# Side-chain replacements in a nanobody against the Martelella head-tail adaptor protein

The nanobody covers a surface of the Martelella head-tail adaptor protein that is built almost entirely from β-strands. A phenylalanine, an isoleucine and several valines give the site a hydrophobic character, while acidic residues, arginines and a histidine offer polar partners.

Target sequence: MQALDPGAFSVRLELLSPVSVSDGQGGAEISYSLVERLWARLEPVSIGFDEEANGSVVRVTHEIWMRARSDLAPGMRLRMGSRNFAINGWRDPDETGRYTVCRTEEVGL

Starting nanobody sequence: QLQLVESGGGLVQAGGSMRLSCAASRNVATSLMGWHRQAPGKQRELVAKIYYEEITYADSVKGRFTISRDNTKNTVYLQMNSLKVEDTAVYYCAAGDYSEKKLYWGQGTQVTVSS

The predicted pose of the binder on its target:
């Protein structure tokens, strides 16, 4: 456990929740609404060229640390300016109830 | 759509330095950019990559090579110091982003390190 210093949470992120919006053709598109702005720490895990990817040839993953919260749900994202991070899972990293660490994959949009 | 043009390769003595440039035909500030190399008879291997402020090097070049970018010129650089004969290869610039199904590659530039 490396990130116990609150001063290390210096990146401003937006937590986003998915909203289905009709596309006018009988289907739906996913749009995102702001849940909350929060302070976080981004820790890169991997940055890859994936020549055999199904879909995208770029894969960038981070662990994103924040103060503990109980409102995370599948499909949410974190956003930093134009960068979007799909939340693939989360955990209490030291089981103290103080922090949440999100496993994320960056998505283009 | 995206063209990448490498320059700066050539012949250099072992222990010397060389800087490669990769000029992109459009803005690449949001792209994953990298340098790969392929020596004769070997598979292409990653040398260095850069994404925003996040940089990765192959173990074989750490401490000797530096990747950087100048987004005002849409250019990525590879500064190669303390060159070894084993660094002899064709060096390729690569770029990718999330909307693409394949990487963009340059034509490559030959780097030859003589003893």
């Amino acid at each position: 456990m490396q990130a116990l210093d609150p001063g290390a949470f210096s990146v401003r992120l937006e937590l986003l929740s998915p909203v289905s919006v009709s596309d006018g053709q009988g289907g739906a598109e996913i749009s995102y609404s702001l849940v909350e702005r929060l302070w976080a720490r981004l820790e890169p895990v991997s940055i890859g060229f994936d020549e055999e990817a199904n879909g995208s040839v770029v894969r960038v993953t981070h662990e994103i640390w924040m103060r503990a919260r109980s409102d995370l749900a599948p499909g949410m994202r974190l956003r930093m300016g134009s960068r979007n991070f799909a939340i693939n899972g989360w955990r209490d990293p030291d089981e103290t109830g103080r922090y949440t660490v999100c496993r994320t994959e960056e998505v283009g949009l | 759509q995206l063209q990448l043009v490498e320059s700066g390769g050539g012949l250099v003595q072992a222990g010397g330095s060389m800087r490669l440039s990769c000029a992109a035909s459009r803005n690449v500030a949001t792209s994953l950019m990298g340098w790969h190399r392929q020596a004769p008879g070997k598979q292409r291997e990653l040398v260095a990559k850069i994404y925003y402020e996040e940089i990765t090097y192959a173990d074989s070049v750490k401490g000797r090579f530096t990747i950087s970018r100048d987004n005002t010129k849409n250019t990525v650089y590879l500064q190669m110091n303390s060159l070894k004969v084993e660094d002899t290869a064709v060096y390729y610039c690569a770029a990718g982003d999330y909307s693409e199904k394949k990487l963009y590659w340059g034509q490559g530039t030959q780097v030859t390190v003589s003893s």

Every structure and every effect on binding described here is predicted by computation, not measured. Residues are numbered sequentially along each chain, without an antibody numbering scheme.

In the starting design, target Phe49 is surrounded by binder Leu32, His36, Leu46, Lys49, Ala94 and Leu103. The binder's CDR2 lies across target Pro44, Ile47, Val60, His62, Arg83 and Glu106, and its CDR3 reaches from target Val57 and Val58 to Gly108. Each variant is made from the best design so far, called the baseline, and compared with it.

## Y51W + A95L + Y98F

Y51W + A95L + Y98F scores far below the starting design, which remains the baseline. Before the change, binder Tyr51 in CDR2 rests against target Ile47, Val60 and Glu106 and hydrogen-bonds to that glutamate. In CDR3, binder Ala95 grazes target Phe49, and binder Tyr98 covers target Val58 and Glu106 through Gly108.

The variant has no reliably predicted pose, so its contacts are unknown. Losing the Tyr51 hydroxyl or crowding position 95 could be responsible, but the effects cannot be separated here.

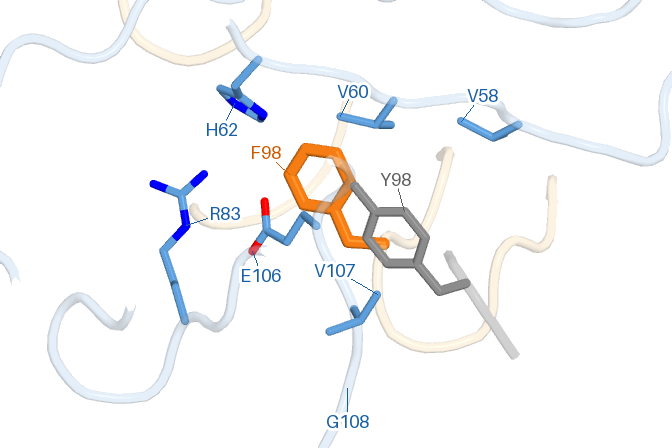
Y98F, with the old side chain in gray, the new one in orange and target residues in blue, including Val58, Val60, Glu106 and Val107. Here and below, any dashes link polar atoms that lie close in one sampled model; a bond that most other predictions lack is treated as absent in the text.

## L32F + A94L + Y98R

The combination L32F + A94L + Y98R scores far below the baseline and is dropped. Binder Leu32 in CDR1 lies against target Ile47, Gly48, Phe49 and Val58, and binder Ala94 in CDR3 meets the same phenylalanine. Enlarging both may leave too little room for its ring, while binder Arg98 brings a charge to a partly hydrophobic patch. These remain inferences, because the variant cannot be placed on the target with confidence.

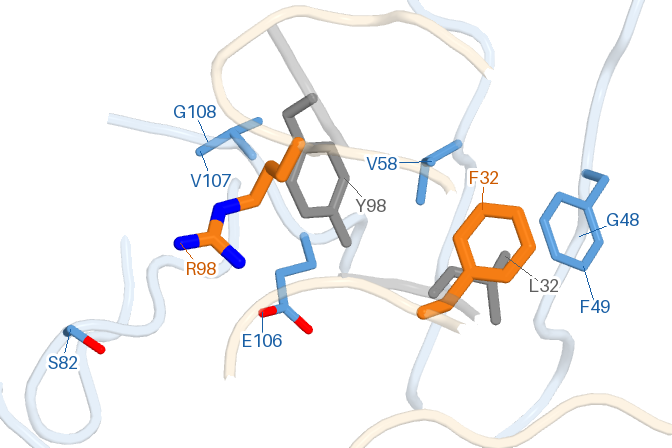
Y98R and L32F, laid onto the earlier design's pose, with target Gly48, Phe49, Val58 and Glu106.

## K101R

K101R scores about level with the baseline, so lysine stays. Binder Lys101 in CDR3 only brushes target Gly55 and Val57, whereas arginine settles against Gly55. The replacement preserves a long, positively charged side chain, and the closer contact brings no evident benefit.

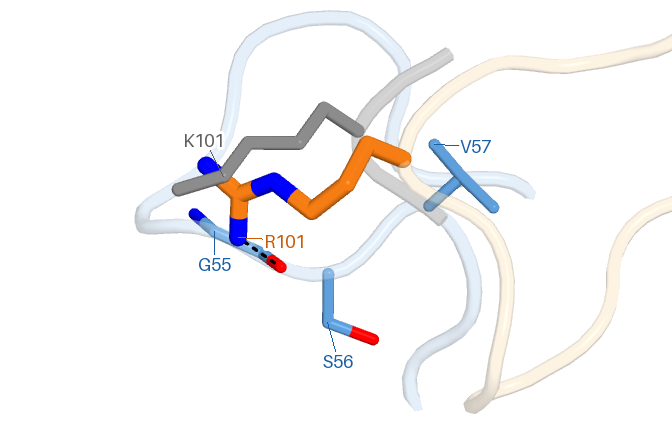
K101R beside target Gly55, Ser56 and Val57.

## Y51V + K101F + K102H

With Y51V + K101F + K102H, the design scores far below the baseline, and none of the replacements is kept. Binder Lys101 and Lys102 in CDR3 make only glancing contact around target Val57. Binder Tyr51 has more to lose, since valine is much shorter and its side chain cannot hydrogen-bond to target Glu106. That makes Y51V a plausible cause, although it is not isolated and no dependable pose emerges.

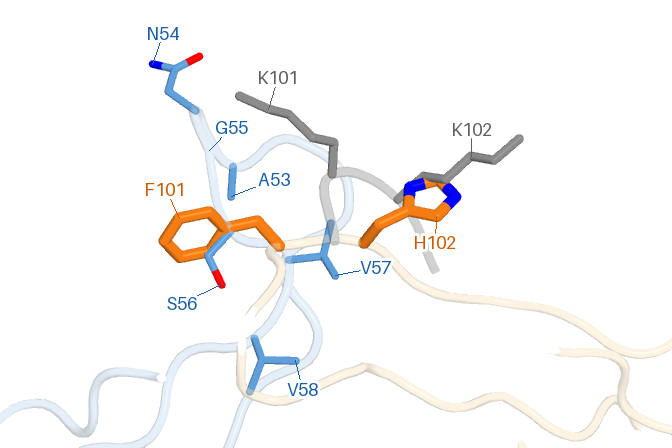
K101F and K102H, superimposed on the earlier design's pose, beside target Ala53 through Val58.

## A95W

A95W alone scores far below the baseline and is set aside. Binder Ala95 sits at the base of CDR3, just within reach of target Phe49. A tryptophan might seem able to extend that contact, but the variant yields no convincing complex. The likely reading is that this position has little room for bulk, which also fits the earlier variant containing leucine here.

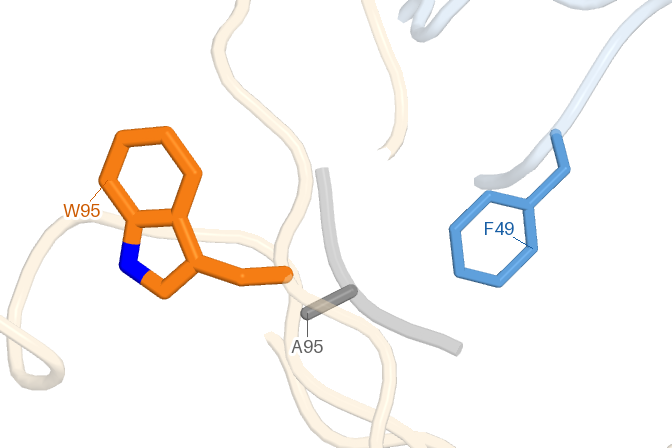
A95W next to target Phe49.

## Y52T

The Y52T variant scores far below the baseline, and tyrosine is retained. Binder Tyr52 in CDR2 leans on target Arg83, and an aromatic ring is a good partner for arginine's flat, charged end and aliphatic stem. Threonine is probably too short to provide that surface, though the predicted pose is too uncertain to show it.

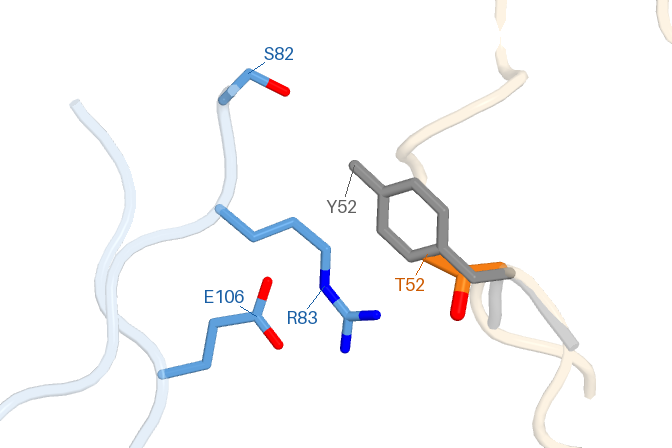
Y52T, laid onto the earlier design's pose, with target Ser82, Arg83 and Glu106.

## Y98V

Y98V scores above the baseline and is carried forward. Binder Tyr98 in CDR3 contacts target Val58, Glu106, Val107 and Gly108. Valine keeps Glu106 and Val107, gives up Val58 and Gly108, and picks up target Val60. A compact, branched hydrophobic side chain may fit against these strands more easily than a long ring. Phenylalanine and arginine appear here only alongside other replacements, so they do not test that idea.

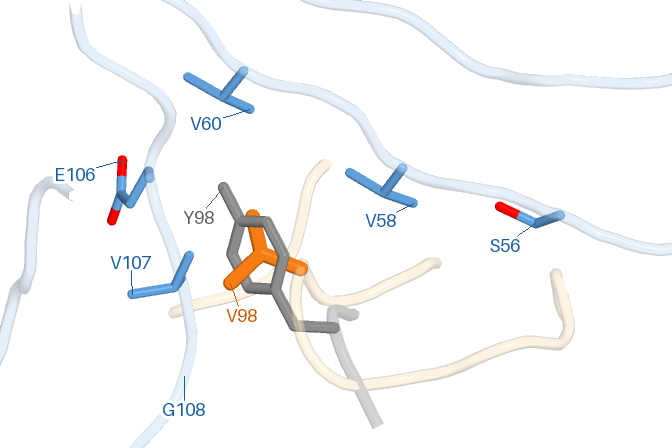
Y98V among target Val58, Val60, Glu106, Val107 and Gly108.

## G34F + Y52L + S99G

G34F + Y52L + S99G scores far below the baseline, which now carries Val98, and is not adopted. In CDR1, binder Phe34 presses on target Phe49, which the glycine hardly reaches. Binder Leu52 still meets target Arg83. In CDR3, binder Gly99 forms a backbone-to-backbone hydrogen bond with target Val58, whereas the serine only skims target Gly108. Elsewhere, binder Val98 trades target Val60 for Gly108, and binder Lys101 gains target Val57.

These contacts do not explain so large a drop. Crowding around target Phe49, loss of the ring at binder position 52 and a looser CDR3 are all possible.

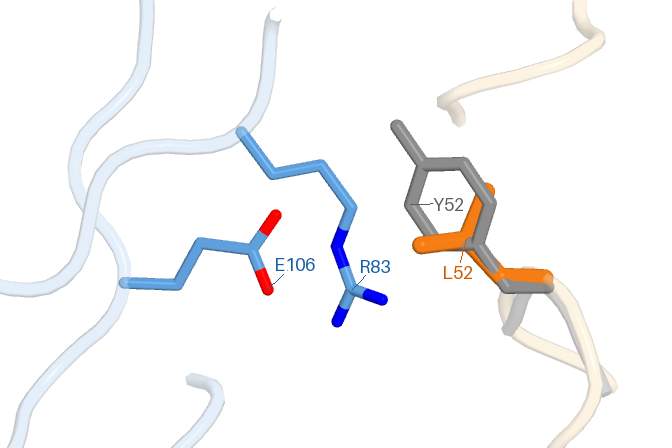
Y52L with target Arg83 and Glu106.

## K49Y

K49Y scores roughly even with the baseline, which stays unchanged. Binder Lys49 in CDR2 hydrogen-bonds to the backbone of target Ile47. Tyrosine bonds instead to the backbone of target Phe49 and lies along Ile47, Gly48 and Phe49. Binder Glu54 also gains packing and a hydrogen bond with target His62, and binder Thr56 meets target Ile47, while binder Val98 loses target Val60. The gains and losses may simply offset each other.

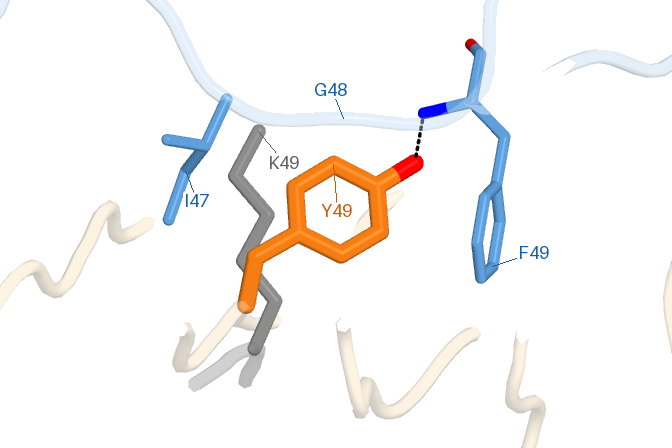
K49Y alongside target Ile47, Gly48 and Phe49.

## Y51I

On its own, Y51I scores far below the baseline and is discarded. Isoleucine is hydrophobic enough for target Ile47 and Val60, but it lacks the ring of binder Tyr51 and the hydroxyl that can bond to target Glu106. No trustworthy pose is predicted. Together with the variants containing tryptophan and valine here, this suggests that hydrophobicity alone is insufficient at position 51.

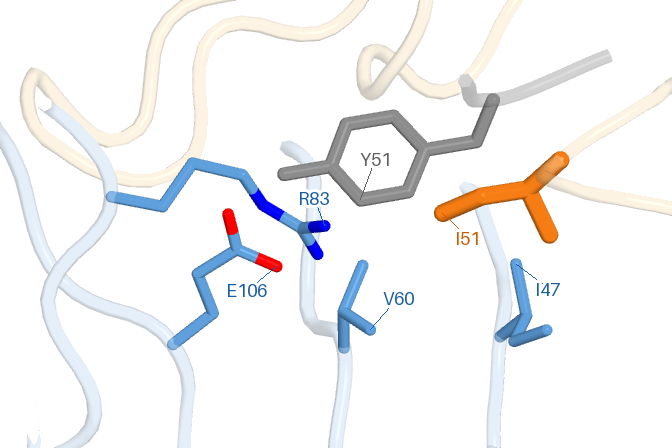
Y51I with target Ile47, Val60, Arg83 and Glu106.

## G96A + E100R + L103I

The CDR3 variant G96A + E100R + L103I scores far below the baseline and is not kept. Binder Ala96 contacts target Phe49 and Val58, where glycine only grazes Val58. Neither glutamate nor arginine at binder position 100 has a lasting target contact, and binder Ile103 meets target Phe49 and Ser56 just as leucine does. Binder Val98 loses target Val60.

The contacts offer little explanation. The loop may need glycine's backbone freedom, or it may tolerate the charge reversal poorly.

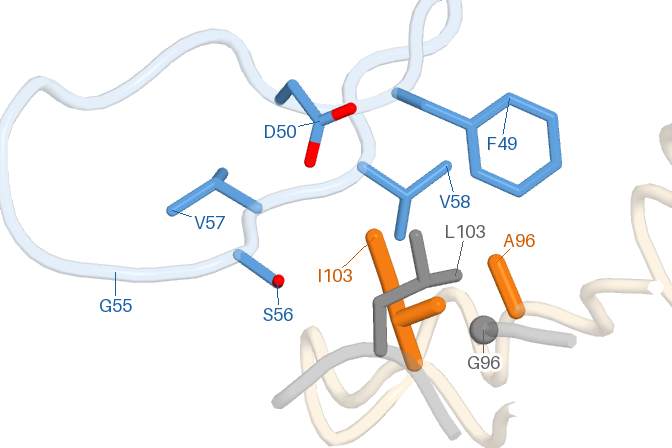
L103I and G96A near target Phe49, Ser56, Val57 and Val58.

## Y51H

Y51H scores far below the baseline, so tyrosine stays. Binder His51 preserves the hydrogen bond to target Glu106 and the contact with Val60, but loses tyrosine's packing against target Ile47 and Glu106. A new hydrogen bond from binder Glu54 to target His62 does not make up the difference. Position 51 appears to need tyrosine's combination of reach, ring surface and polar tip, which none of the tested alternatives reproduces.

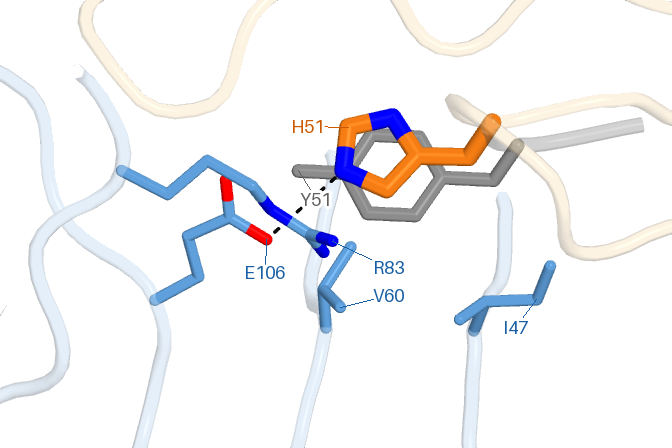
Y51H among target Ile47, Val60, Arg83 and Glu106.

## L103I

L103I by itself scores above the baseline and joins Y98V in the new one. Binder residue 103, near the end of CDR3, stays against target Phe49 and exchanges target Ser56 for Val57. Isoleucine branches closer to the backbone, which may suit that more hydrophobic neighbor in this pose. The result also points to G96A, E100R or an effect of the combination as the source of the earlier drop with G96A + E100R + L103I.

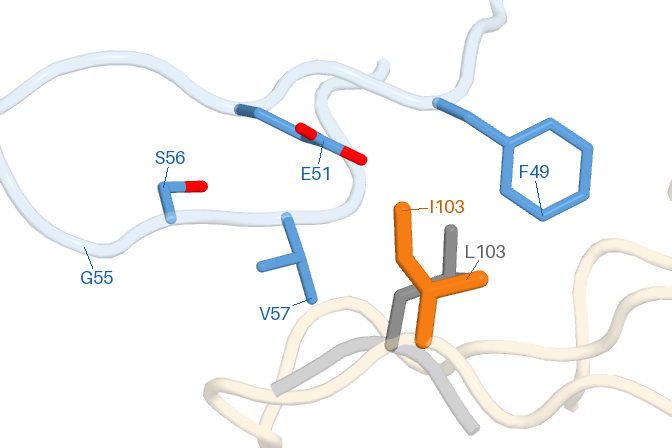
L103I with target Phe49, Glu51, Ser56 and Val57.

## E54I

The E54I variant scores about the same as the baseline and is not carried forward. In this baseline, binder Glu54 in CDR2 rests on target Pro44 and Ile47, and isoleucine does likewise. The carbon portion of either side chain may be enough for these nonpolar partners, with the charge mattering little.

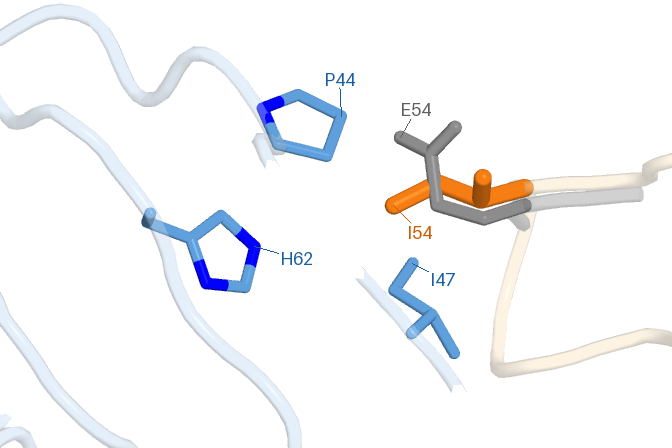
E54I beside target Pro44, Ile47 and His62.

## K49Y + T56S + I103L

K49Y + T56S + I103L scores above the baseline and takes its place. The pose shifts, and binder Tyr49 lies against target Ile47 and Phe49 in place of lysine's hydrogen bond to the Ile47 backbone. Binder position 56 in CDR2 makes no persistent contact as threonine or serine. The restored binder Leu103 keeps target Phe49, leaves Val57 and reaches Asp50, Glu51, Ser56 and Val58.

The framework also engages more closely. Binder His36 hydrogen-bonds to the backbone of target Phe49, binder Leu46 contacts that residue, and binder Arg44 forms a salt bridge with target Asp50. Meanwhile, binder Leu32 withdraws from target Ile47, Gly48 and Val58. Since K49Y alone is neutral and isoleucine earlier scores above leucine, the gain may arise from the shifted arrangement as a whole. No single replacement can be credited.

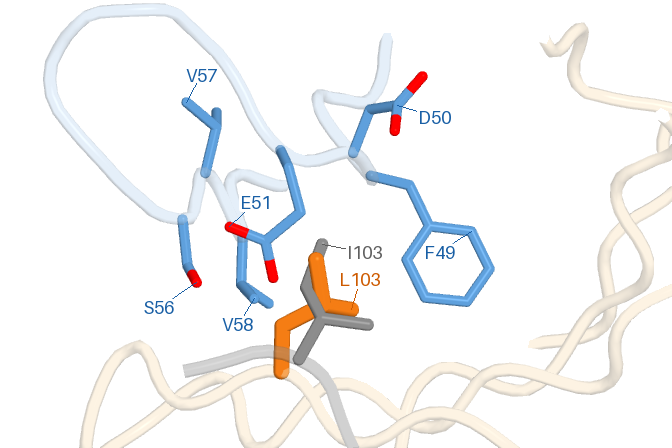
I103L with target Phe49, Asp50, Glu51, Ser56 and Val58.

## Y49K + E54G + L103V

Y49K + E54G + L103V scores far below the baseline and is dropped. Binder Lys49 regains its hydrogen bond to the backbone of target Ile47 but loses the tyrosine's packing. Binder Gly54 gives up glutamate's contacts with target Pro44 and His62, including the hydrogen bond to the histidine. Binder Val103 touches target Phe49, Ser56 and Val57, but no longer Asp50, Glu51 or Val58.

Binder Leu32 recovers target Gly48 and Val58, and binder Tyr51 recovers target Ile47. However, the salt bridge from binder Arg44 disappears, as do the hydrogen bonds from binder His36 and Lys101 to the target backbone. Losing these polar links plausibly contributes, although the replacements cannot be judged separately.

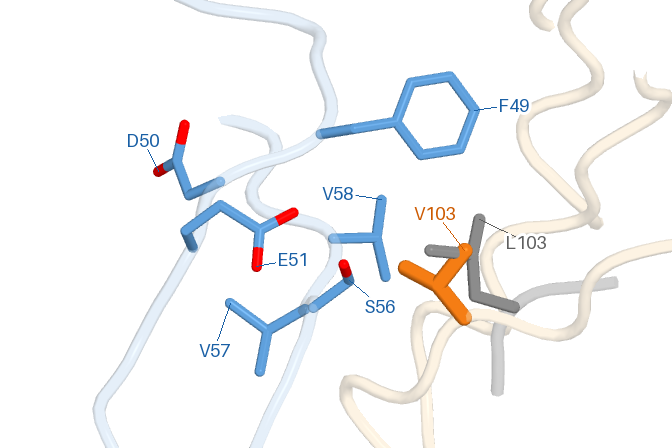
L103V near target Phe49, Asp50, Glu51, Ser56 and Val57.

## K49Y + T56S + Y98V and what the target favors

The best design overall carries K49Y + T56S + Y98V. It scores far above the start, and its interface is predicted with confidence.

Final nanobody sequence: QLQLVESGGGLVQAGGSMRLSCAASRNVATSLMGWHRQAPGKQRELVAYIYYEEISYADSVKGRFTISRDNTKNTVYLQMNSLKVEDTAVYYCAAGDVSEKKLYWGQGTQVTVSS

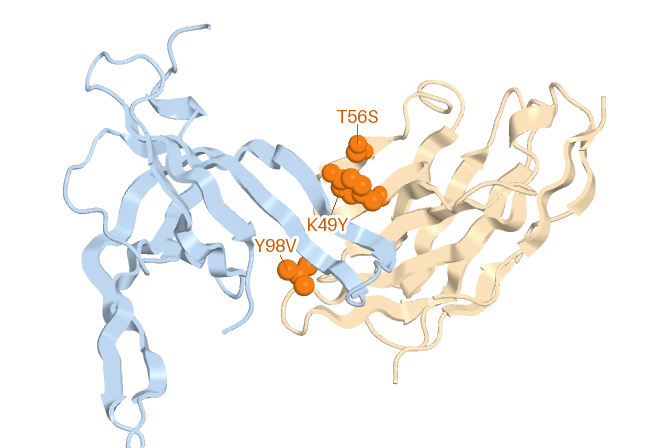
The whole final complex, with the target in pale blue, the binder in pale orange and the side chains of K49Y + T56S + Y98V as orange spheres.

The predictions favor a binder that encloses target Phe49 without crowding it, here through binder Leu32, His36, Leu46, Tyr49, Ala94 and Leu103. Position 103 suits leucine or isoleucine depending on its surroundings, and tyrosine at 49 accompanies a gain only in combination. In CDR2, the clearest preferences are for binder Tyr51 against target Val60 and Glu106, and for binder Tyr52 against target Arg83. At binder position 98, compact valine is preferred to tyrosine beside target Glu106.

Polar contacts complete the best modelled interface, although their individual contributions are untested in that pose. Binder Arg44 and Lys101 pair with target Asp50 and Glu105, respectively, and binder Glu54 and Trp105 hydrogen-bond to target His62 and Glu51. Binder His36 and Lys101 also bond to the target backbone at Phe49 and Val58.

The predictions argue against replacing binder Tyr51, shortening Tyr52 or adding bulk at Ala95. Larger side chains at binder positions 32, 34, 94 and 96, arginine at 100 and glycine at 54 are also suspect, though that evidence comes only from combined replacements. Extra contacts alone are a poor guide on this surface, where the predictions favor keeping the CDR2 tyrosines and fitting modestly sized hydrophobic side chains from CDR3 against the strands.